# Shaping a minibinder for integration host factor

Integration host factor is a bacterial protein that binds DNA and bends it sharply. The site considered here spans helices and neighbouring strands, with aromatic and aliphatic side chains bordered by charged ones.

Target sequence: MNKIEFAKRIATRLSISQREALTFIGTYENILADALIDEGMMVSQGFGTFTLWSQSERPGRNPKTGIPVTIPSRNSVKFKPGKGLLEYLNSKGKRKD

The binder has 63 residues and two helices.

Starting sequence: SKRKLSKRTRRRLLARLAKAQAFIQQNAGGDGDDDDLIIMFLRHMVDVILKYLKKLEEEEEES

Co-folded model of the target and the binder:
């Protein structure tokens, strides 16, 4: 399921346009990103925890030449699923034909 | 801080949150299909946005 398909499902459920659903999702994405940058994490009870994983600028080497280079700082994110999400996923594994 | 939402954008966001919360509340007993996962993720998105708005309110009050 991609973002467009997800937006269609949200739009149907909330009785809003697909454009409005895309805006809602985009707002969520921006807020999540800002929370990670500002606070280092975002906890969503029942769903999971997003944690900013920051790596500082550090010395390194070009793997092909061995010449010293500076590895720039970079950010990534880790997600740890919460109990509610895991229980949902495991209960659905026994489900309906 | 520097990424504050405009008052108009905030108001529109609150309206969308209200629709999402009403849907979640009306469908709390829905079982056995993709709607459960969509409801769970919608609840997650609402939670994230509500926490952000609460934080903005605290910054505005100062007291």
């Amino acid at each position: 399921m991609n973002k467009i398909e997800f937006a269609k499902r949200i739009a149907t459920r909330l009785s809003i346009s697909q454009r409005e659903a895309l805006t809602f999702i985009g707002t969520y994405e921006n807020i999540l990103a800002d929370a990670l940058i500002d606070e280092g994490m975002m906890v969503s009870q029942g769903f999971g925890t997003f944690t900013l994983w920051s790596q500082s600028e550090r010395p390194g080497r070009n793997p092909k030449t061995g010449i010293p280079v500076t590895i720039p700082s970079r950010n990534s994110v880790k997600f740890k699923p919460g109990k509610g999400l895991l229980e949902y996923l495991n209960s659905k594994g026994k489900r309906k034909d | 801080s520097k990424r504050k939402l405009s008052k108009r954008t905030r108001r529109r966001l609150l309206a969308r949150l209200a629709k999402a919360q009403a849907f979640i509340q009306q469908n709390a007993g829905g079982d056995g299909d993709d709607d459960d996962l969509i409801i769970m993720f919608l609840r997650h998105m609402v939670d994230v946005i509500l926490k952000y708005l609460k934080k903005l309110e605290e910054e505005e009050e100062e007291s």

Every structure and binding outcome below comes from computation, and none has been measured. Each variant mutates the best binder so far, called the template, and is compared with it.

## Variant 1

Suppose the budget only covers variants predicted to improve binding. Does Met40 to Leu with Phe41 to Met and Tyr52 to Gln qualify?

Prediction: It doesn't; computed binding is flat. All three positions lie in the binder's second helix. Leu40 keeps methionine's contacts with target Phe47, Leu85 and Tyr88, and Gln52 still meets target Ile31. Met41 holds on to target Phe6 and Phe47 but lets go of Tyr28, so most of the packing survives.

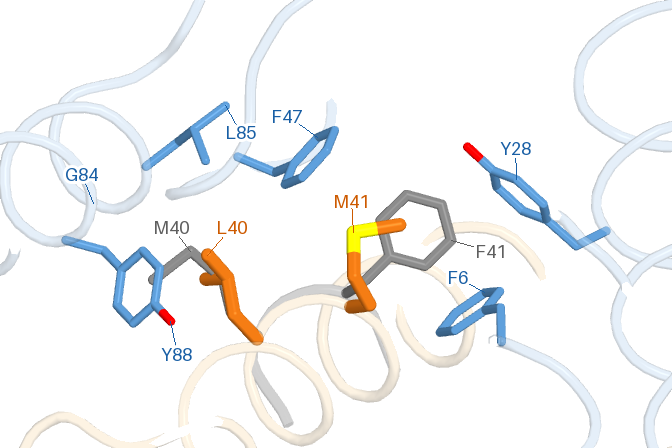
Met40 to Leu and Phe41 to Met, with old side chains gray, new ones orange, and target residues including Phe6, Tyr28, Phe47 and Tyr88 blue. In every panel, a dashed line is a polar contact in that particular model; a bond that most other predictions lack is treated as absent in the text.

## Variant 2

For predicted binding, is Asp36 to Gln with Phe41 to Met an upgrade or a downgrade?

Prediction: An upgrade, and both mutations enter the template. Gln36 only grazes target Tyr88, where aspartate rested against it, and binder Leu37 loses its backbone hydrogen bond to that tyrosine. Met41 again gives up target Tyr28. These losses do not explain the gain.

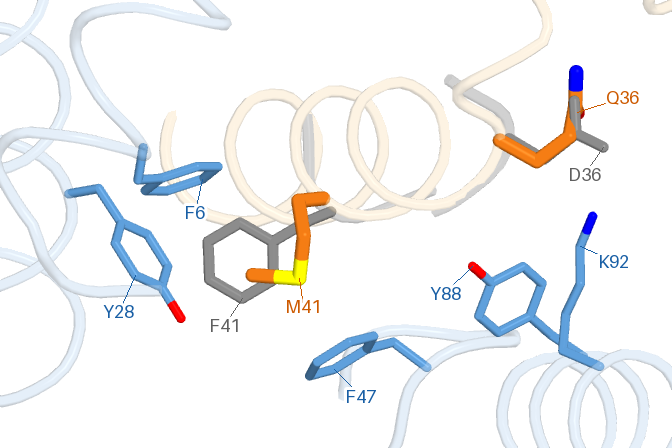
Phe41 to Met and Asp36 to Gln, with target Phe6, Tyr28, Phe47, Tyr88 and Lys92.

## Variant 3

Does combining Arg3 to Tyr, Arg16 to Thr and Met45 to Leu enhance predicted affinity over the template?

Prediction: Yes, it is enhanced, and all three carry forward. In the binder's opening loop, Arg3 has no stable partner, whereas Tyr3 lies against target Asn30, Ile31 and Asp34, with a backbone hydrogen bond to the last. In the first helix, Thr16 keeps target Phe24 but loses Glu20. Leu45 meets the same target rings as methionine: Phe6, Phe24 and Tyr28. The new loop contact is a plausible source of the gain, though no mutation is tested alone.

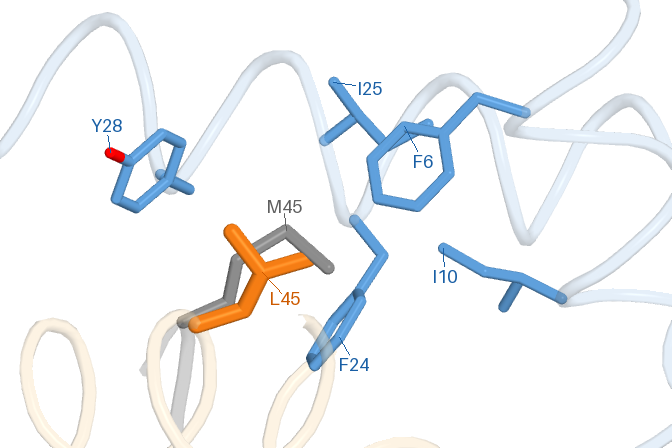
Met45 to Leu among target Phe6, Ile10, Phe24, Ile25 and Tyr28.

## Variant 4

If only a predicted gain earns a place, does Arg12 to Gln with Asp35 to Ser qualify?

Prediction: It doesn't; modelled binding stays level. Binder position 12 has no lasting contact either way. Ser35, early in the second helix, gives up aspartate's salt bridges to target Arg9 and Arg13, and a few contacts elsewhere fade. Those charge pairs may contribute little, perhaps because water competes for them.

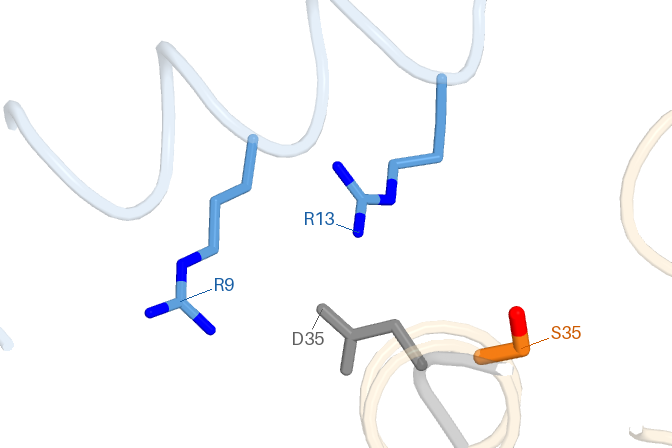
Asp35 to Ser beside target Arg9 and Arg13.

## Variant 5

Is Thr9 to Asn with Lys55 to Arg an upgrade or a downgrade for computed binding?

Prediction: Neither; a sideways move. Binder Thr9 only brushes target Thr27, so asparagine has little to lose. Arg55, late in the second helix, preserves lysine's positive charge and its salt bridge to target Glu39.

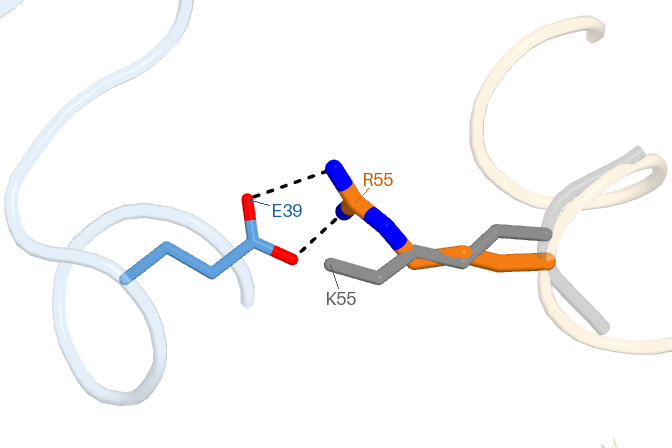
Lys55 to Arg beside target Glu39.

## Variant 6

Does Phe23 to Trp with His44 to Pro show higher predicted affinity than the template?

Prediction: Yes, higher, and both mutations are kept. Trp23, in the first helix, lays a larger ring against the same target residues, Arg13 and Leu14. Binder His44 hydrogen-bonds to target Tyr28 and Ser44 and also touches Phe47 and Phe50, but proline retains only Phe47.

That is surprising, since proline also tends to disrupt helices. Its neighbours shift, however: binder Met41 trades target Phe47 for Met1, binder Leu42 trades target Leu14 for Phe24, and binder Leu45 gains target Ile25. This repacking, the larger ring, or both may outweigh the losses.

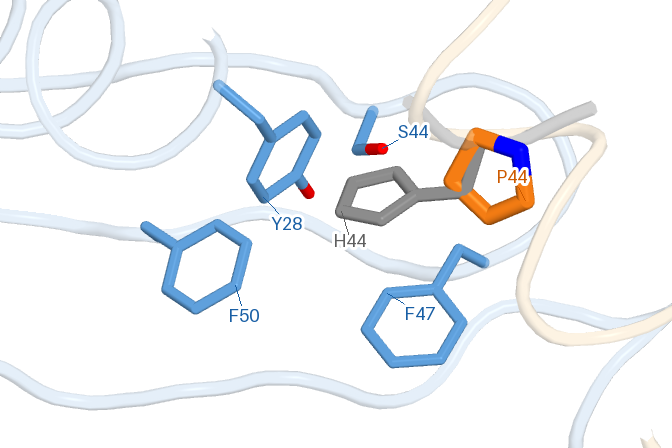
His44 to Pro with target Tyr28, Ser44, Phe47 and Phe50.

## Variant 7

On a budget reserved for predicted improvements, does Gln26 to Glu with Leu37 to Met make the cut?

Prediction: It doesn't; expected binding is flat. Binder position 26, in the first helix, finds no regular partner with either side chain. Met37 rests on target Tyr88 as leucine does, an apparently even exchange of hydrophobic groups.

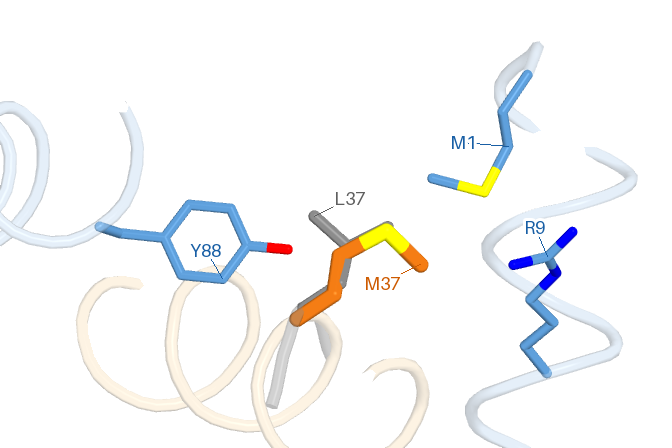
Leu37 to Met with target Met1, Arg9 and Tyr88.

## Variant 8

For modelled binding, is Asp34 to Glu with Tyr52 to Asn an upgrade or a downgrade?

Prediction: A downgrade. The binder's Asp34 hardly reaches target Arg9 and Arg13, while the longer glutamate forms salt bridges with both. Asn52 still touches target Ile31, but a small polar amide probably covers that greasy side chain less well than a ring does. This pair alone cannot assign the blame.

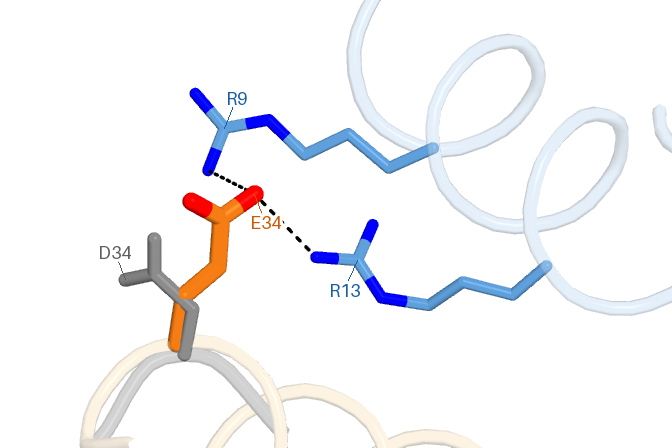
Binder Asp34 to Glu beside target Arg9 and Arg13.

## Variant 9

Does Gln26 to Glu with Asp34 to Glu enhance computed affinity over the template?

Prediction: No, it is comparable. Binder Glu34 again bridges to target Arg9 and Arg13, while Glu26 stays out of the interface. The added bridges bring no evident benefit, and suspicion for the previous decline shifts toward Asn52.

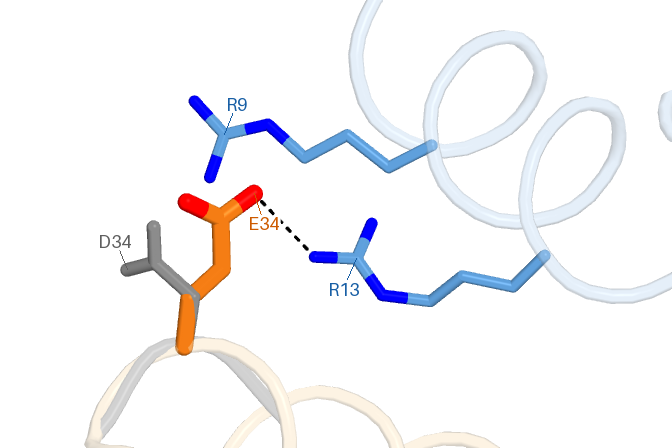
Binder Asp34 to Glu with target Arg9 and Arg13.

## Variant 10

With stronger predicted binding as the requirement, does Asp34 to Glu with Glu61 to Ala qualify?

Prediction: It doesn't; computed binding holds steady. The same bridges to target Arg9 and Arg13 appear, and position 61, near the binder's end, engages nothing consistently before or after. Extra charge pairing here again seems to buy little.

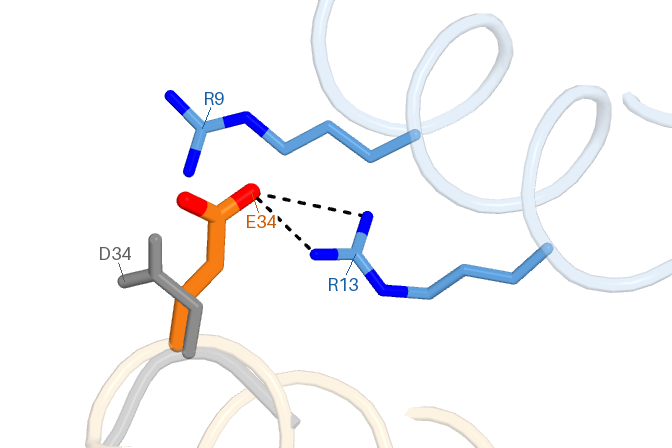
Target Arg9 and Arg13 alongside the binder's Asp34 to Glu mutation.

## Variant 11

Is Leu37 to Met with Tyr52 to Asn a step up or down in predicted binding?

Prediction: A step down. Met37 moves its packing from target Tyr88 to Met1 and makes a backbone hydrogen bond to Tyr88. Asn52 remains against target Ile31. Met37 is tolerated in variant 7, while Asn52 now features in two declines, making it the likelier cause.

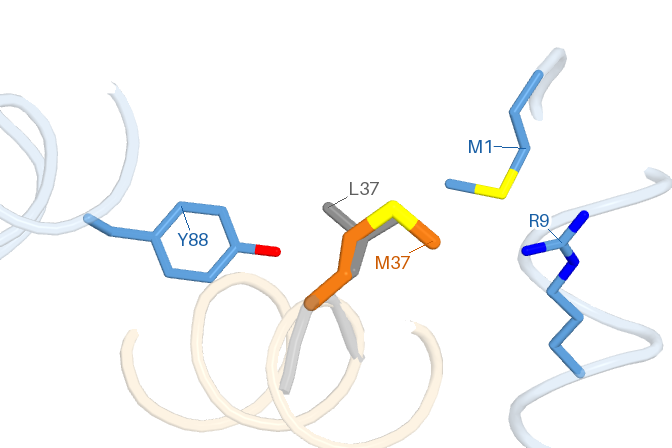
Leu37 to Met near target Met1, Arg9 and Tyr88.

## Variant 12

Does Gln36 to Asn with Met41 to Tyr show enhanced modelled affinity?

Prediction: No, diminished. Binder position 36 skims target Tyr88 either way. Tyr41 keeps target Phe6 and swaps Met1 for Phe47, while binder Met40 loses target Phe47 and binder Leu45 loses target Phe6. The rigid, hydroxyl-bearing ring may displace its neighbours where flexible methionine accommodates them.

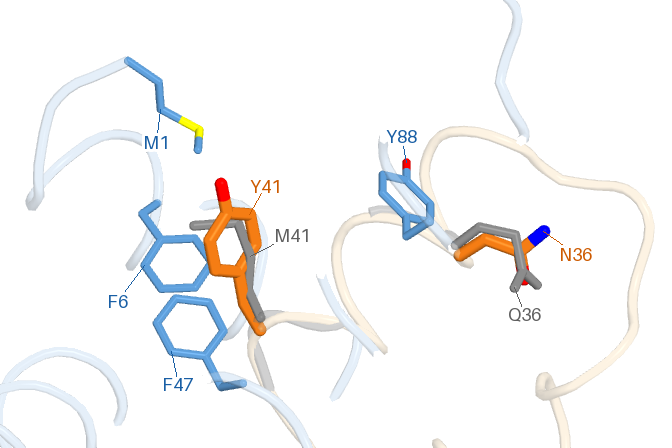
Met41 to Tyr and Gln36 to Asn, with target Met1, Phe6, Phe47 and Tyr88.

## Variant 13

If the budget is for predicted gains only, does Arg12 to Tyr with Leu42 to Val qualify?

Prediction: It doesn't; expected binding goes down. In the current template, binder Arg12 forms a salt bridge with target Glu20, which tyrosine loses. Binder Leu42, in the second helix, spans target Ile10 and Phe24, but the shorter valine reaches only Ile10. Binder Val46 also slips off target Phe24. Both the lost charge pair and the thinner packing could matter.

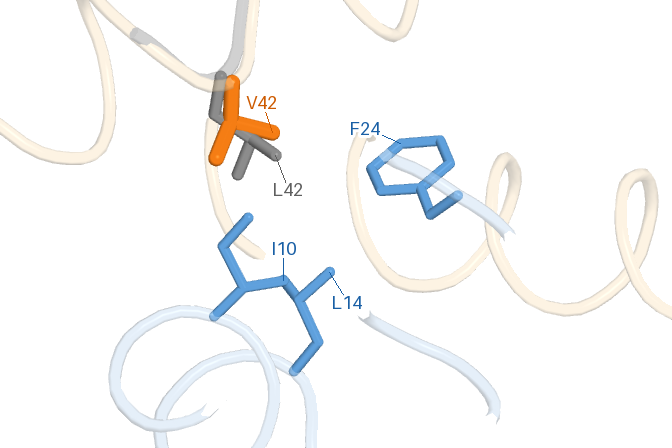
Leu42 to Val with target Ile10, Leu14 and Phe24.

## Variant 14

For computed binding, is Leu42 to Tyr with Lys51 to Pro an upgrade or a downgrade?

Prediction: A large downgrade. Tyr42 leaves target Phe24, lies against Ile10, Arg13 and Leu14, and hydrogen-bonds to the Ile10 backbone. Pro51 loses only lysine's glancing contact with target Gln45, but puts another proline into the second helix. Excess bulk, a distorted helix, or both could be responsible.

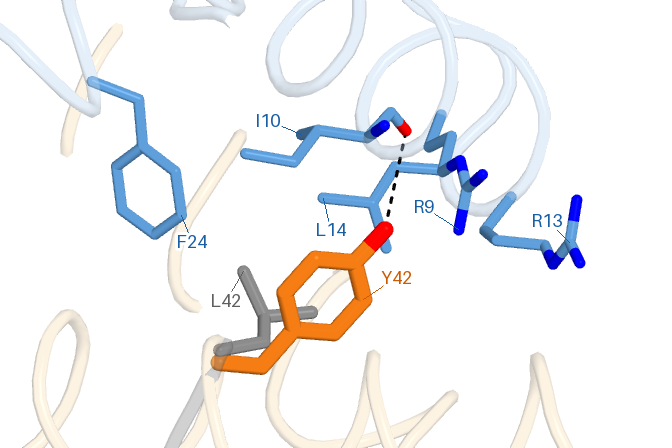
Leu42 to Tyr among target Arg9, Ile10, Arg13, Leu14 and Phe24.

## Variant 15

Does Tyr3 to Phe with Lys55 to Gln raise predicted affinity above the template's?

Prediction: No, it is comparable. Phe3 keeps the packing against target Asn30 and Ile31 and makes a backbone hydrogen bond to target Asp34, suggesting that the hydroxyl is dispensable. Gln55 drops the salt bridge to target Glu39 with no evident net cost.

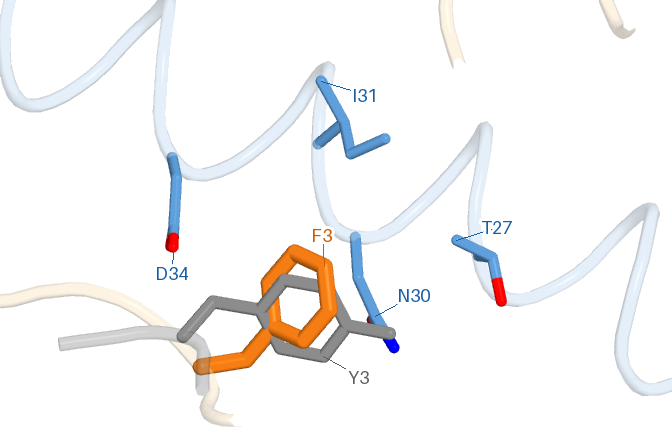
Tyr3 to Phe with target Thr27, Asn30, Ile31 and Asp34.

## Variant 16

Does Leu42 to Phe with Val48 to Ala earn a place in a budget limited to predicted improvements?

Prediction: It doesn't; modelled binding falls sharply. Phe42 keeps target Ile10 and Phe24 and adds Leu14. Further along that helix, binder Val48 nestles among target Tyr28, Ile31, Met42 and Ser44, whereas alanine reaches only Tyr28. Alanine probably leaves a gap, and the larger ring may crowd the interface despite its added contact.

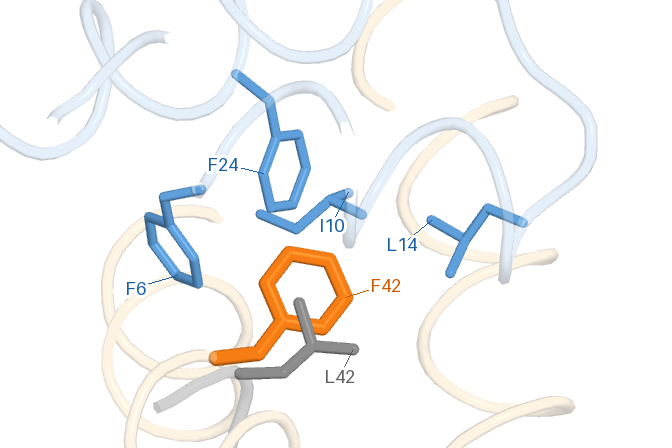
Leu42 to Phe among target Phe6, Ile10, Leu14 and Phe24.

## Variant 17

Is Lys19 to Met with Tyr52 to His an upgrade or a downgrade for expected binding?

Prediction: Neither; a sideways move. In the first helix, binder Lys19 leans on target Ile16, while methionine only brushes Leu14 and Ile16. His52 maintains contact with target Ile31, and its ring may replace tyrosine's better than asparagine can.

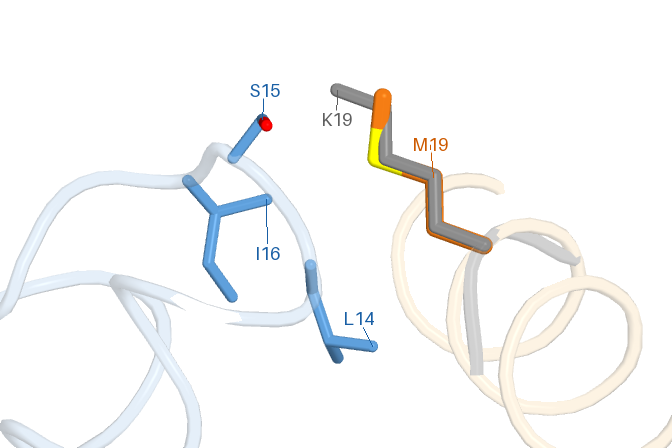
Lys19 to Met beside target Leu14, Ser15 and Ile16.

## Variant 18

Do Arg12 to Phe, Leu42 to Ile and Lys51 to Leu together enhance computed affinity?

Prediction: No, it is diminished. Phe12 touches target Glu20 and Thr23 but cannot form arginine's salt bridge, and Leu51 has no stable partner. Ile42 keeps target Ile10, but both it and binder Val46 lose target Phe24. The echo of variant 13 suggests that branching near the backbone fits poorly here, although both variants also remove Arg12.

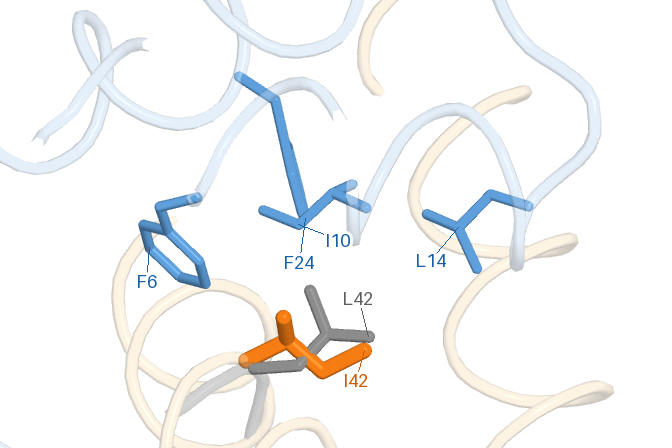
Leu42 to Ile among target Phe6, Ile10, Leu14 and Phe24.

## Variant 19

If predicted binding must improve, does combining Ala20 to Leu, Trp23 to Glu and Ile49 to Thr qualify?

Prediction: It doesn't; computed binding drops steeply. In the template, binder Ala20 meets target Leu14, binder Trp23 covers target Arg13 and Leu14, and binder Ile49 touches target Phe24 and Thr27. The variant cannot be placed reliably on the target, so its contacts are unknown. Making two hydrophobic positions polar while enlarging a small one plausibly unsettles both helices.

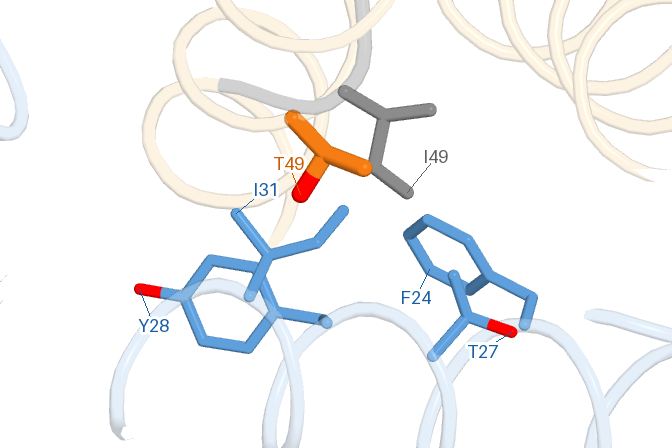
Ile49 to Thr with target Phe24, Thr27, Tyr28 and Ile31.

## The resulting design

The best design is variant 6, predicted to bind far better than the start. It accumulates Arg3 to Tyr, Arg16 to Thr, Phe23 to Trp, Asp36 to Gln, Phe41 to Met, His44 to Pro and Met45 to Leu, and its interface is modelled with confidence.

Final sequence: SKYKLSKRTRRRLLATLAKAQAWIQQNAGGDGDDDQLIIMMLRPLVDVILKYLKKLEEEEEES

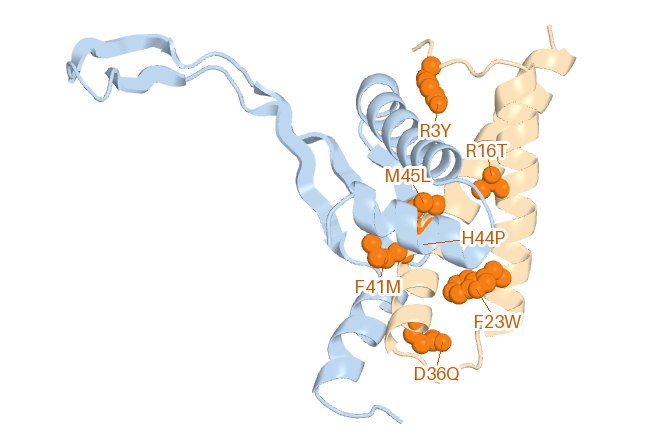
The whole final complex, with the target pale blue, the binder pale orange, and side chains that differ from the start as orange spheres.

## What this target wants from a binder

The predictions favor a hydrophobic face on the second helix. Binder Met41, Leu42, Leu45, Val48 and Ile49 cover the target patch around Phe6, Ile10, Phe24 and Tyr28, while binder Leu37, Met40 and Pro44 extend that face to target Phe47 and Tyr88. Medium-sized, nonaromatic side chains seem to suit it, especially leucine at position 42, where every replacement accompanies a decline.

Around this core, the predictions favor rings: tyrosine or phenylalanine at binder position 3, tryptophan at 23, and tyrosine or histidine at 52, though glutamine there is tolerated in one early combination. Salt bridges from binder positions 34, 35 and 55 appear optional, while the one from Arg12 may be worth keeping.

Because the mutations come in groups, the cautions are inferences. They point away from asparagine at binder position 52, tyrosine at 41, aromatic or beta-branched residues at 42, alanine at 48, and polar residues at 23 and 49. Proline belongs to a predicted gain at position 44 and a large predicted loss at 51, so it needs judging site by site.